The surface we are looking at belongs to a peptidase from Gammaproteobacteria. The nanobody covered a patch where helices lay beside strands and their connecting loops, with leucines and isoleucine set among charged and polar side chains. Every structure and every effect on binding that I describe came from computation, and none from an experiment.

Here is the target: MFKGWRYVYFTALWLAVAGQAAAHDLSHDEALKLHKKGKILSSQTFIDHALERHPKARLLELELEKKHHRYIYEVELLTVHGQVRELKFDASSGELLEDEEDD

And here is the starting nanobody: QVQLVESGGGLVQAGGSLRLSCAASGFTDGYQITHWYRQAPGKEREWVAAITSGSGLTHYADSVKGRFTISRDNAKNTVYLQMNSLKPEDTAVYYCNVQKLIGLSHIEDYWGQGTQVTVSS

The predicted pose of the binder on its target:
């Protein structure tokens, strides 16, 4: 009889929630400063672009992150067919880098 | 507390027009996407149209394109769906849905109660 097995499942659920809380995204204030300095485009620009590609989709998640010398804006969408799409944009140029199914 | 109230539904003859309203209370300004959906008896809910705040970009389902127009009155915090050239197949309960962006990464999702549209032949 493995009492620890039920404890392991609870621990896994807790870690999944904690992992989401530990995301290393740029803050809203940081994004506003970058936009005011002309370093990135507005979040509306990327969301509008994502919805033009997937007009029926619903927004799920939005992130701004810094990777080395680039700012990446990520838009996660739920399509009408239940597929999750992840779009990534160069936040400075507006170039679409990626539009793929999120595993 | 945010609440959405749809209005403007009713009974209309084919070829007629209705204007639906989605009035939001408890909202502050900020980026929002408003969708209209509809659900006919015995059918799955289908997407109809959407409008973004700020830019006002609009999108339509092929079945309503050219007949329906979505618009937003920012002063009243209200989104409208103007439905022209109505057909019996437009008969459904129409729902508004608002996705409101909170901060950089949080999206809040709100639904209205629905308003009945009935198009008679």
């Amino acid at each position: 009889m493995f009492k620890g097995w039920r404890y392991v499942y609870f621990t896994a659920l807790w870690l999944a929630v904690a992992g989401q809380a530990a995301a290393h995204d740029l803050s809203h204030d940081e994004a506003l400063k970058l936009h005011k300095k002309g370093k990135i485009l507005s979040s509306q620009t990327f969301i509008d672009h994502a919805l033009e590609r997937h007009p029926k989709a619903r927004l799920l998640e939005l992130e701004l992150e810094k990777k080395h010398h680039r700012y990446i804006y990520e838009v996660e969408l739920l399509t009408v067919h239940g597929q999750v799409r992840e779009l990534k944009f160069d936040a400075s140029s507006g170039e679409l880098l990626e539009d793929e199914e999120d595993d | 507390q945010v609440q959405l109230v749809e209005s403007g539904g009713g009974l209309v003859q084919a070829g007629g027009s209705l204007r639906l309203s989605c009035a939001a209370s408890g909202f502050t300004d900020g980026y929002q996407i408003t969708h209209w959906y509809r659900q006919a008896p015995g059918k799955e809910r289908e997407w109809v149209a959407a409008i973004t705040s700020g830019s006002g970009l609009t999108h339509y389902a092929d079945s309503v394109k050219g007949r329906f127009t979505i618009s937003r009155d920012n002063a009243k915090n209200t989104v409208y769906l103007q439905m022209n050239s109505l057909k019996p197949e437009d008969t459904a309960v129409y729902y508004c849905n608002v996705q409101k962006l909170i901060g950089l990464s949080h999206i809040e999702d709100y639904w209205g109660q629905g308003t009945q549209v009935t198009v008679s032949s």

I number both chains sequentially, with no antibody scheme. At the start, the binder's CDR1 and CDR2 lay against the target helix carrying I47 and D48, and its framework residue W47 rested on target P55 and K56. CDR3 ran along the target strand from R58 to L62 and reached over to target A31. Each mutant was made from the running best and compared with it.

We begin in CDR2 with S55T, which was predicted to be neutral. Serine formed a hydrogen bond to target D48, and threonine, which also has a hydroxyl, did the same. Binder I107 picked up a contact with target E61 to no evident benefit, and the starting design remained the running best.

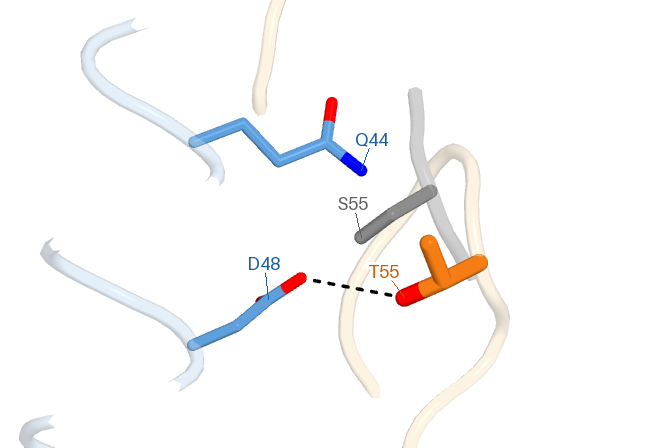
S55T is shown beside target Q44 and D48, with the old side chain in gray, the new one in orange and the target's residues in blue. Each close-up shows one of several predicted models, with close polar atoms joined by dashes; the text goes by what most predictions agree on, which may be fewer bonds.

With Y31R, in CDR1, computed binding went down. The tyrosine had lain against target Q44 and I47 while hydrogen bonding to D48. You might expect arginine to pair with that aspartate, but the mutant could not be placed reliably. Perhaps a ring tipped with a hydroxyl suited this partly nonpolar spot better than a flexible, charged chain.

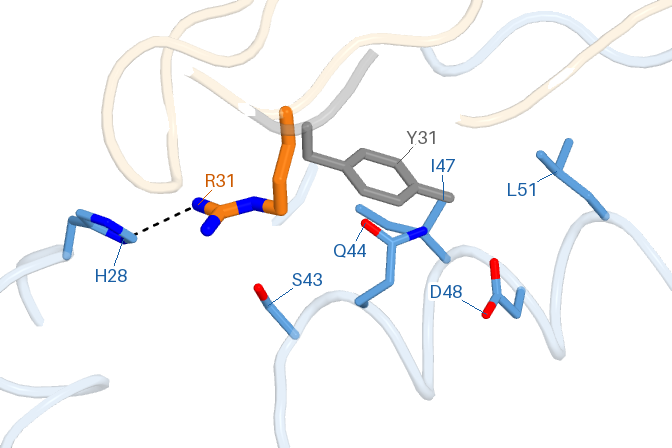
Y31R is shown among target residues including Q44, I47 and D48.

In CDR3, Q99F gave a large predicted loss. Glutamine had fitted against target R58 and L59 and formed a hydrogen bond to the backbone of L59. Phenylalanine's side chain cannot make that bond, which may explain the loss, although the mutant's structure was too uncertain to tell.

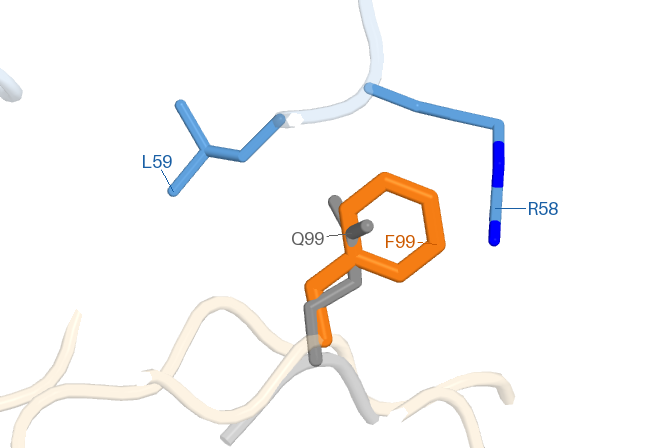
Q99F, laid onto the earlier design's pose, is shown with target R58 and L59.

Q99Y was predicted to be strongly deleterious as well. Again there was no dependable binding geometry. Tyrosine does offer a hydroxyl, but at the end of a long, rigid ring it probably could not stand in for the glutamine amide at the target backbone.

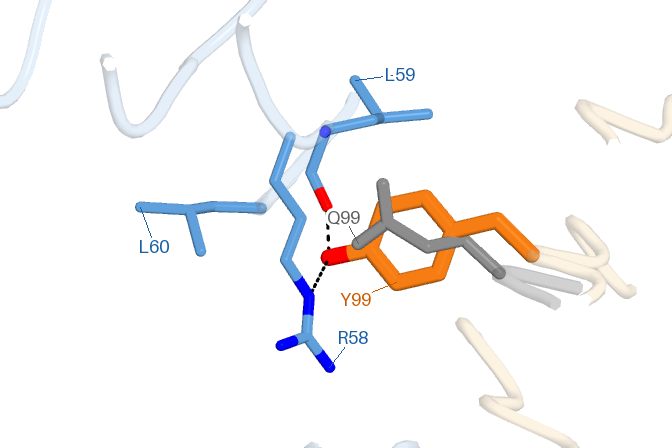
Q99Y is shown with target R58, L59 and L60.

One residue along, K100N made predicted affinity rise. Neither lysine nor asparagine touched the target consistently, and the changes appeared elsewhere. Binder I33 gained target I47, binder L104 gained target S43, and binder I107 exchanged target L60 for E61. That suggests an indirect effect on how the loop sat, though the contacts did not establish a cause. K100N was carried into the running best.

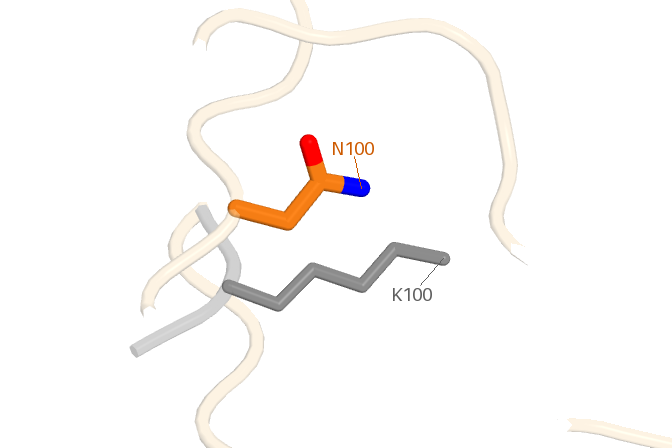
K100N is shown with no target residue close enough to draw.

With I102E, also in CDR3, the modelled interaction got weaker. Isoleucine had only grazed target H28, and glutamate found no lasting partner. Meanwhile binder L101 lost target L62, and binder L104 took up target H28 and L62 while giving up S43 and a backbone hydrogen bond to Y73. The new charge seems to have disturbed its neighbours in the loop.

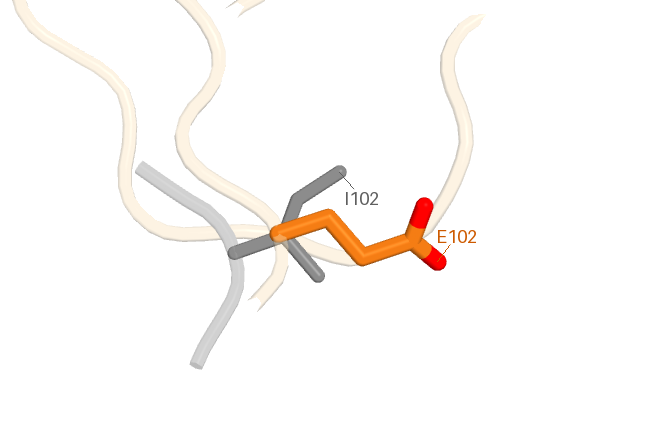
I102E is shown with no target residue within drawing distance.

Q99M sent computed binding sharply down. Methionine is close to glutamine in size, and it still lay against target R58 and L59, but the hydrogen bond to the L59 backbone was gone. Binder S105 also lost contact with target L62. I infer that filling this space was not enough without the polar amide.

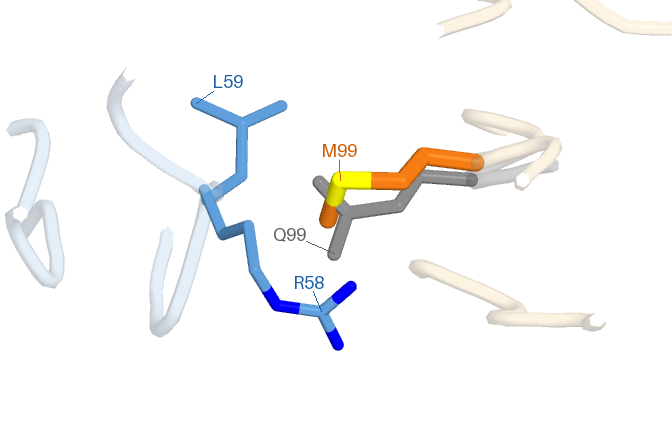
Q99M is shown with target R58 and L59.

Back in CDR2, T52I was predicted to be deleterious. Threonine had brushed target D48 and L51. Isoleucine settled against L51, but binder I33 lost its contact with target I47, so the larger side chain may have gained its place at a neighbour's expense.

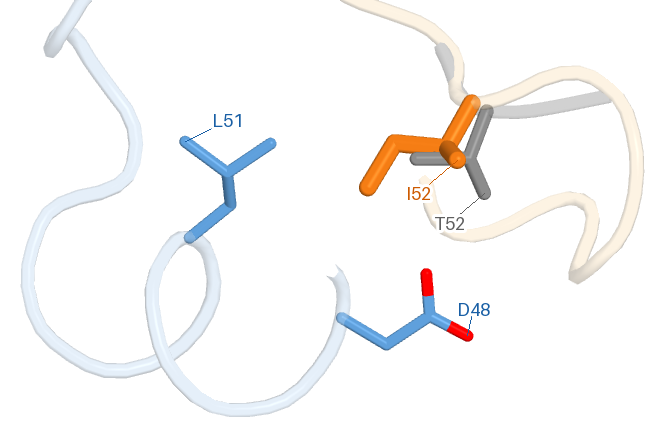
T52I is shown with target D48 and L51.

For H35E, in the binder's CDR1, predicted affinity fell steeply. The histidine had made only glancing contact with target A57 and R58, and the mutant gave no trustworthy arrangement, despite the chance of pairing glutamate with arginine. Such light contacts did not explain so large a loss. The histidine may have helped support the nanobody's own binding surface.

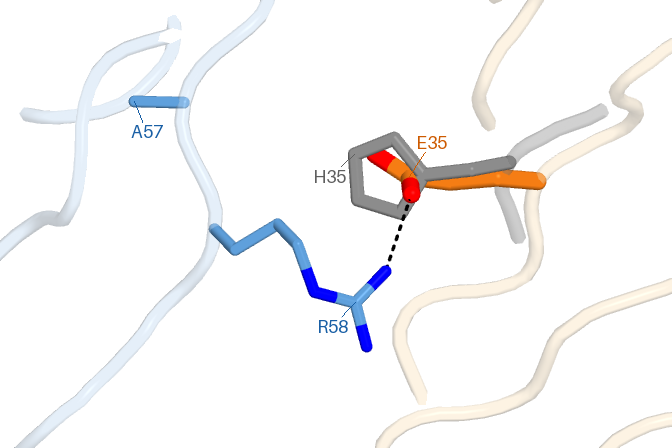
Binder mutation H35E is shown with target A57 and R58.

L104Y, in CDR3, produced a large predicted gain. Leucine had touched target A31 and S43, with its backbone hydrogen bonded to Y73. Tyrosine kept all of that and also nestled against target L32, H35, I40, S42 and Y73, adding hydrogen bonds to target H35 and the backbone of L41. This pocket apparently suited a broad ring with a hydroxyl able to reach its polar groups. Although binder S105 lost target L62, L104Y joined K100N in the running best.

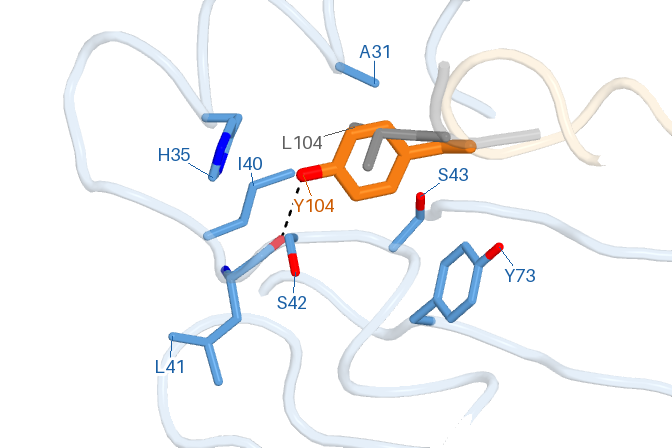
L104Y is shown with target A31, H35, I40, L41, S42, S43 and Y73.

With L57A, in CDR2, the modelled interaction got much weaker. Leucine had lain across target D48 and E52, whereas alanine held on to neither, and binder H59 lost target E52 too. Even acidic side chains have carbon stems that a leucine can cover, and alanine was probably too short for the job.

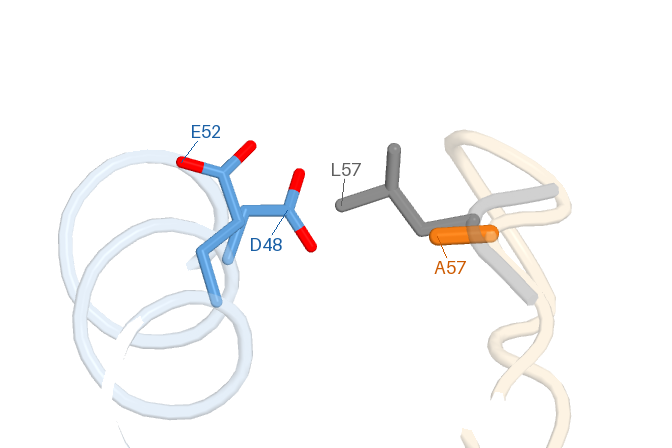
L57A is shown with target D48 and E52.

Q99T brought a predicted loss. Threonine still touched target L59 but lost R58 and the backbone hydrogen bond. Around it, binder H35 bonded to the backbone of target A57, and binder Y37 and W111 met target R58. However, binder L57 left target E52, and hydrogen bonds disappeared between binder N97 and target R58 and between the binder's G103 backbone and target S43. Threonine is polar, but it seems to have lacked glutamine's reach.

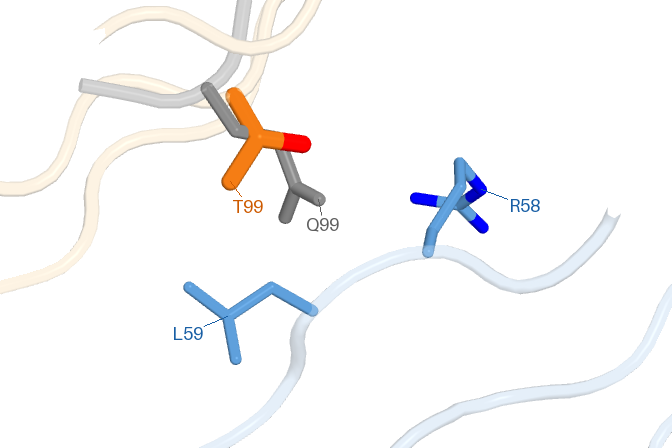
Q99T is shown with target R58 and L59.

The CDR3 mutation I107L was predicted to be beneficial. Both side chains rested on target L59 and L62, so the contacts alone did not account for the gain. Leucine branches one carbon farther from the backbone, which may have let it fit those nonpolar partners more comfortably. The running best now carried K100N, L104Y and I107L.

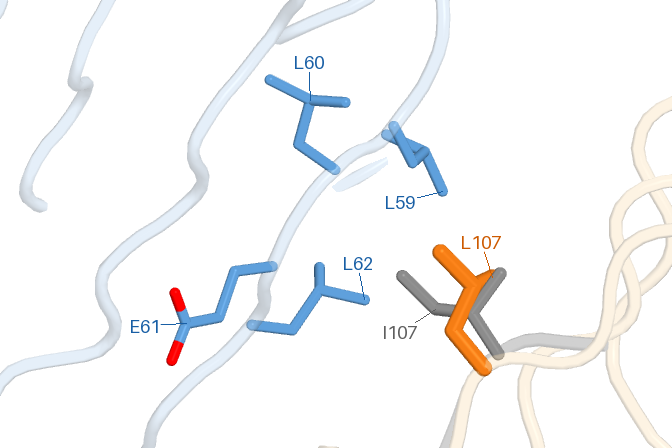
I107L is shown with target L59, L60, E61 and L62.

Computed binding went down with L101F, in the same loop. Leucine had contacted target I47 and L62, and phenylalanine added L59. But binder Q99 stopped packing against target R58 and L59, and binder L107 lost L59 as well. New contacts from binder Y31 to target D48 and from binder Y37 to target R58 did not compensate. The ring probably crowded its neighbours off the strand.

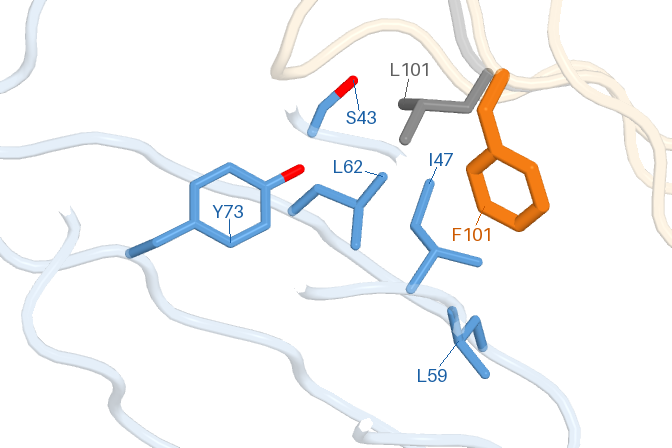
L101F is shown among target residues including I47, L59 and L62.

S105R, also in CDR3, left predicted affinity about where it was. Serine had skimmed target L62, while arginine reached out to hydrogen bond with the backbone of target L26. Binder W47 lost target P55, and that, or the cost of holding a flexible arginine still, may have offset the new bond. The running best kept its serine.

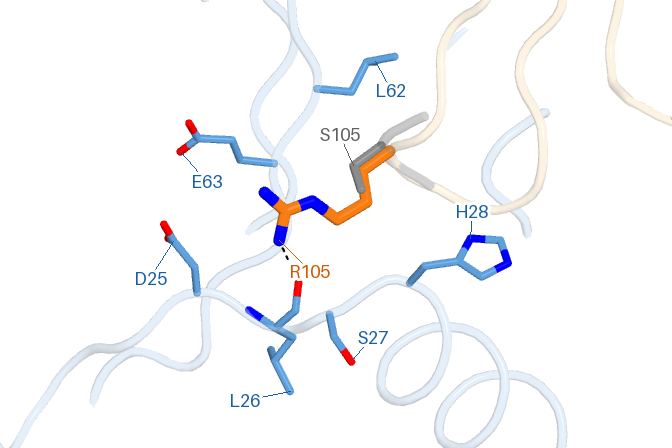
S105R is shown among target residues including L26, H28 and L62.

Nearby, G103N was predicted to be deleterious. Asparagine preserved glycine's backbone hydrogen bond to target S43 and added both packing and a hydrogen bond with target H28. Next door, though, binder Y104 lost its packing against target L32 and H35. The seating of that tyrosine was apparently worth more than the new contacts.

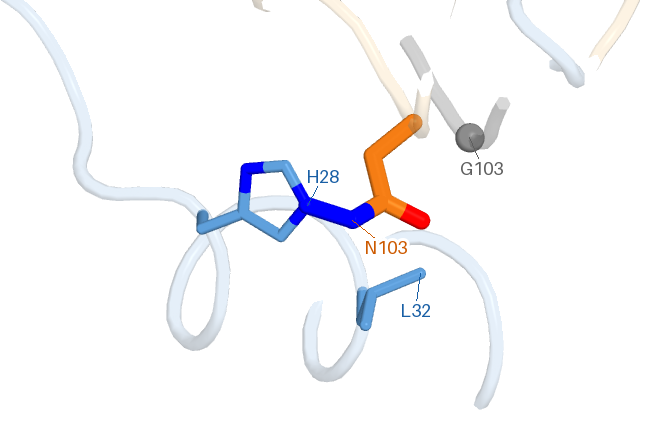
G103N is shown with target H28 and L32.

Q99T came up again, now alongside I107L, and predicted affinity fell. As before, threonine kept only the packing against target L59, and the hydrogen bonds from binder N97 and G103 were lost. Binder L101 also left target L62. Binder H35 bonded to the target A57 backbone, and binder Y37 and N97 leaned on target R58, but these seemed poor substitutes for glutamine's bond to the strand.

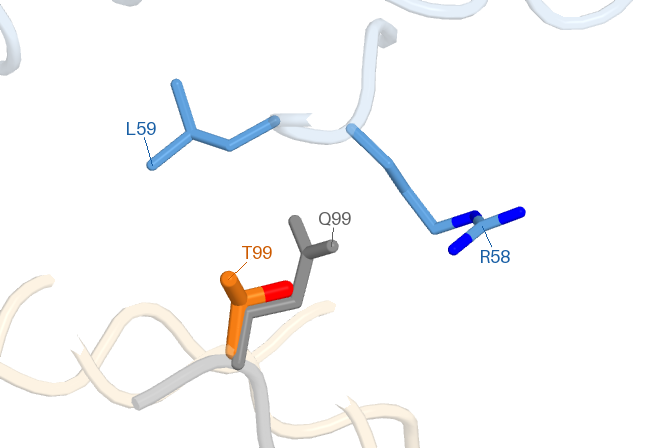
Q99T is shown beside target R58 and L59.

With Y104I, the modelled interaction got far weaker. Isoleucine still touched target A31, H35 and Y73, and its backbone bonded to S43 and Y73. It lost the rest of tyrosine's packing, along with the hydrogen bonds to target H35 and L41. Binder S105 regained target L62, while binder L101 lost target I47 and binder G103 lost its bond to target S43. A smaller, purely nonpolar side chain seemed unable to satisfy this pocket.

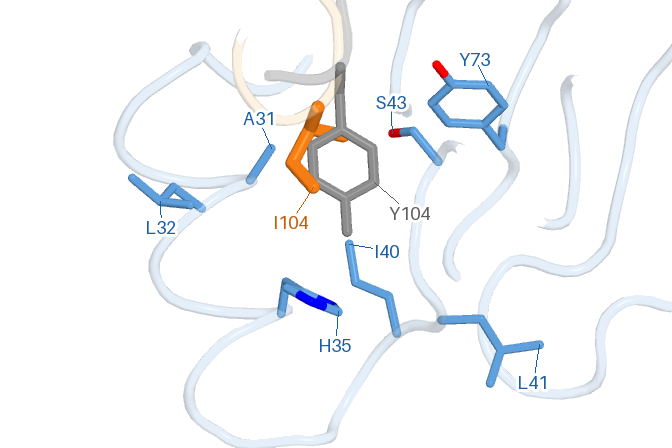
Y104I is shown among target residues including A31, H35, L41, S43 and Y73.

The reversion Y104L gave a large predicted loss. Leucine retained only the contacts with target A31 and Y73 and the backbone hydrogen bond to Y73. This mirrored the earlier gain from tyrosine, although neither replacement separated the contribution of the ring from that of its hydroxyl.

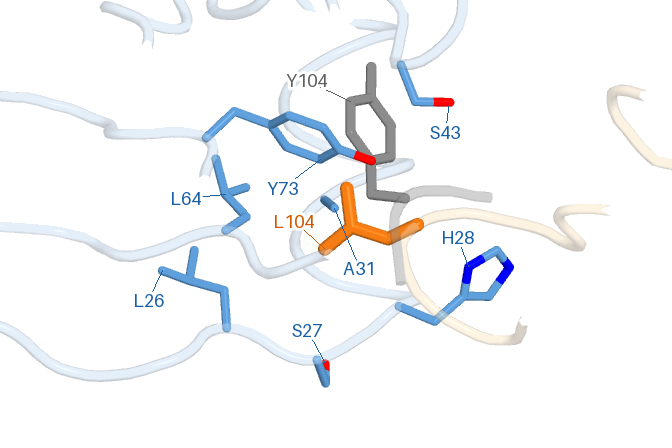
Y104L is shown among target residues including A31, S43 and Y73.

The best design overall therefore carried K100N, L104Y and I107L, all in CDR3. Its computed binding was far better than that of the starting nanobody, and its interface was predicted with confidence.

Here is its sequence: QVQLVESGGGLVQAGGSLRLSCAASGFTDGYQITHWYRQAPGKEREWVAAITSGSGLTHYADSVKGRFTISRDNAKNTVYLQMNSLKPEDTAVYYCNVQNLIGYSHLEDYWGQGTQVTVSS

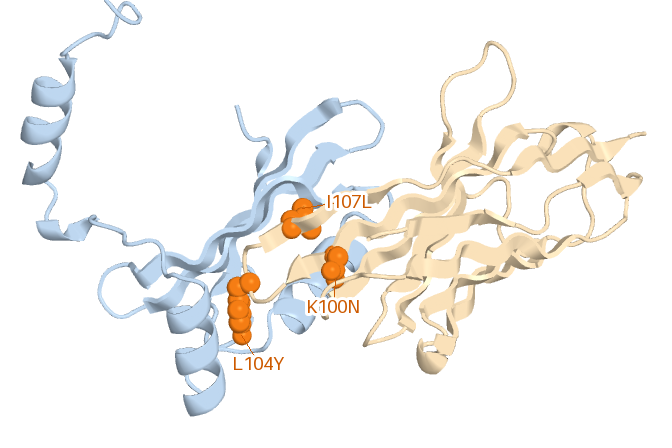
The whole final complex is shown with the target in pale blue, the binder in pale orange and the side chains that differ from the start as orange spheres.

So what did this target want from a binder? The predictions favored side chains that combined close packing with well-placed hydrogen bonds: tyrosine at binder position 104, reaching target H35 and the L41 backbone, and glutamine at 99, reaching the target L59 backbone. They favored leucines at binder positions 101 and 107 over the nonpolar patch of target I47, L59 and L62. Along the helix bearing target D48, they favored the binder's tyrosine at 31 and leucine at 57, and accepted either serine or threonine at 55. Binder W47, H59, I33, N97 and D109, the last in a salt bridge with target R58, also carried the interface but were never varied.

Binder residues with little or no side-chain contact mattered too, with the predictions preferring N100, H35, T52, I102 and G103. They argued against replacing Q99, shrinking Y104 or L57, and placing arginine at 31 or glutamate at 35 or 102. They also argued against added bulk at 52, 101 or 103, where each new contact came with the loss of a neighbour's.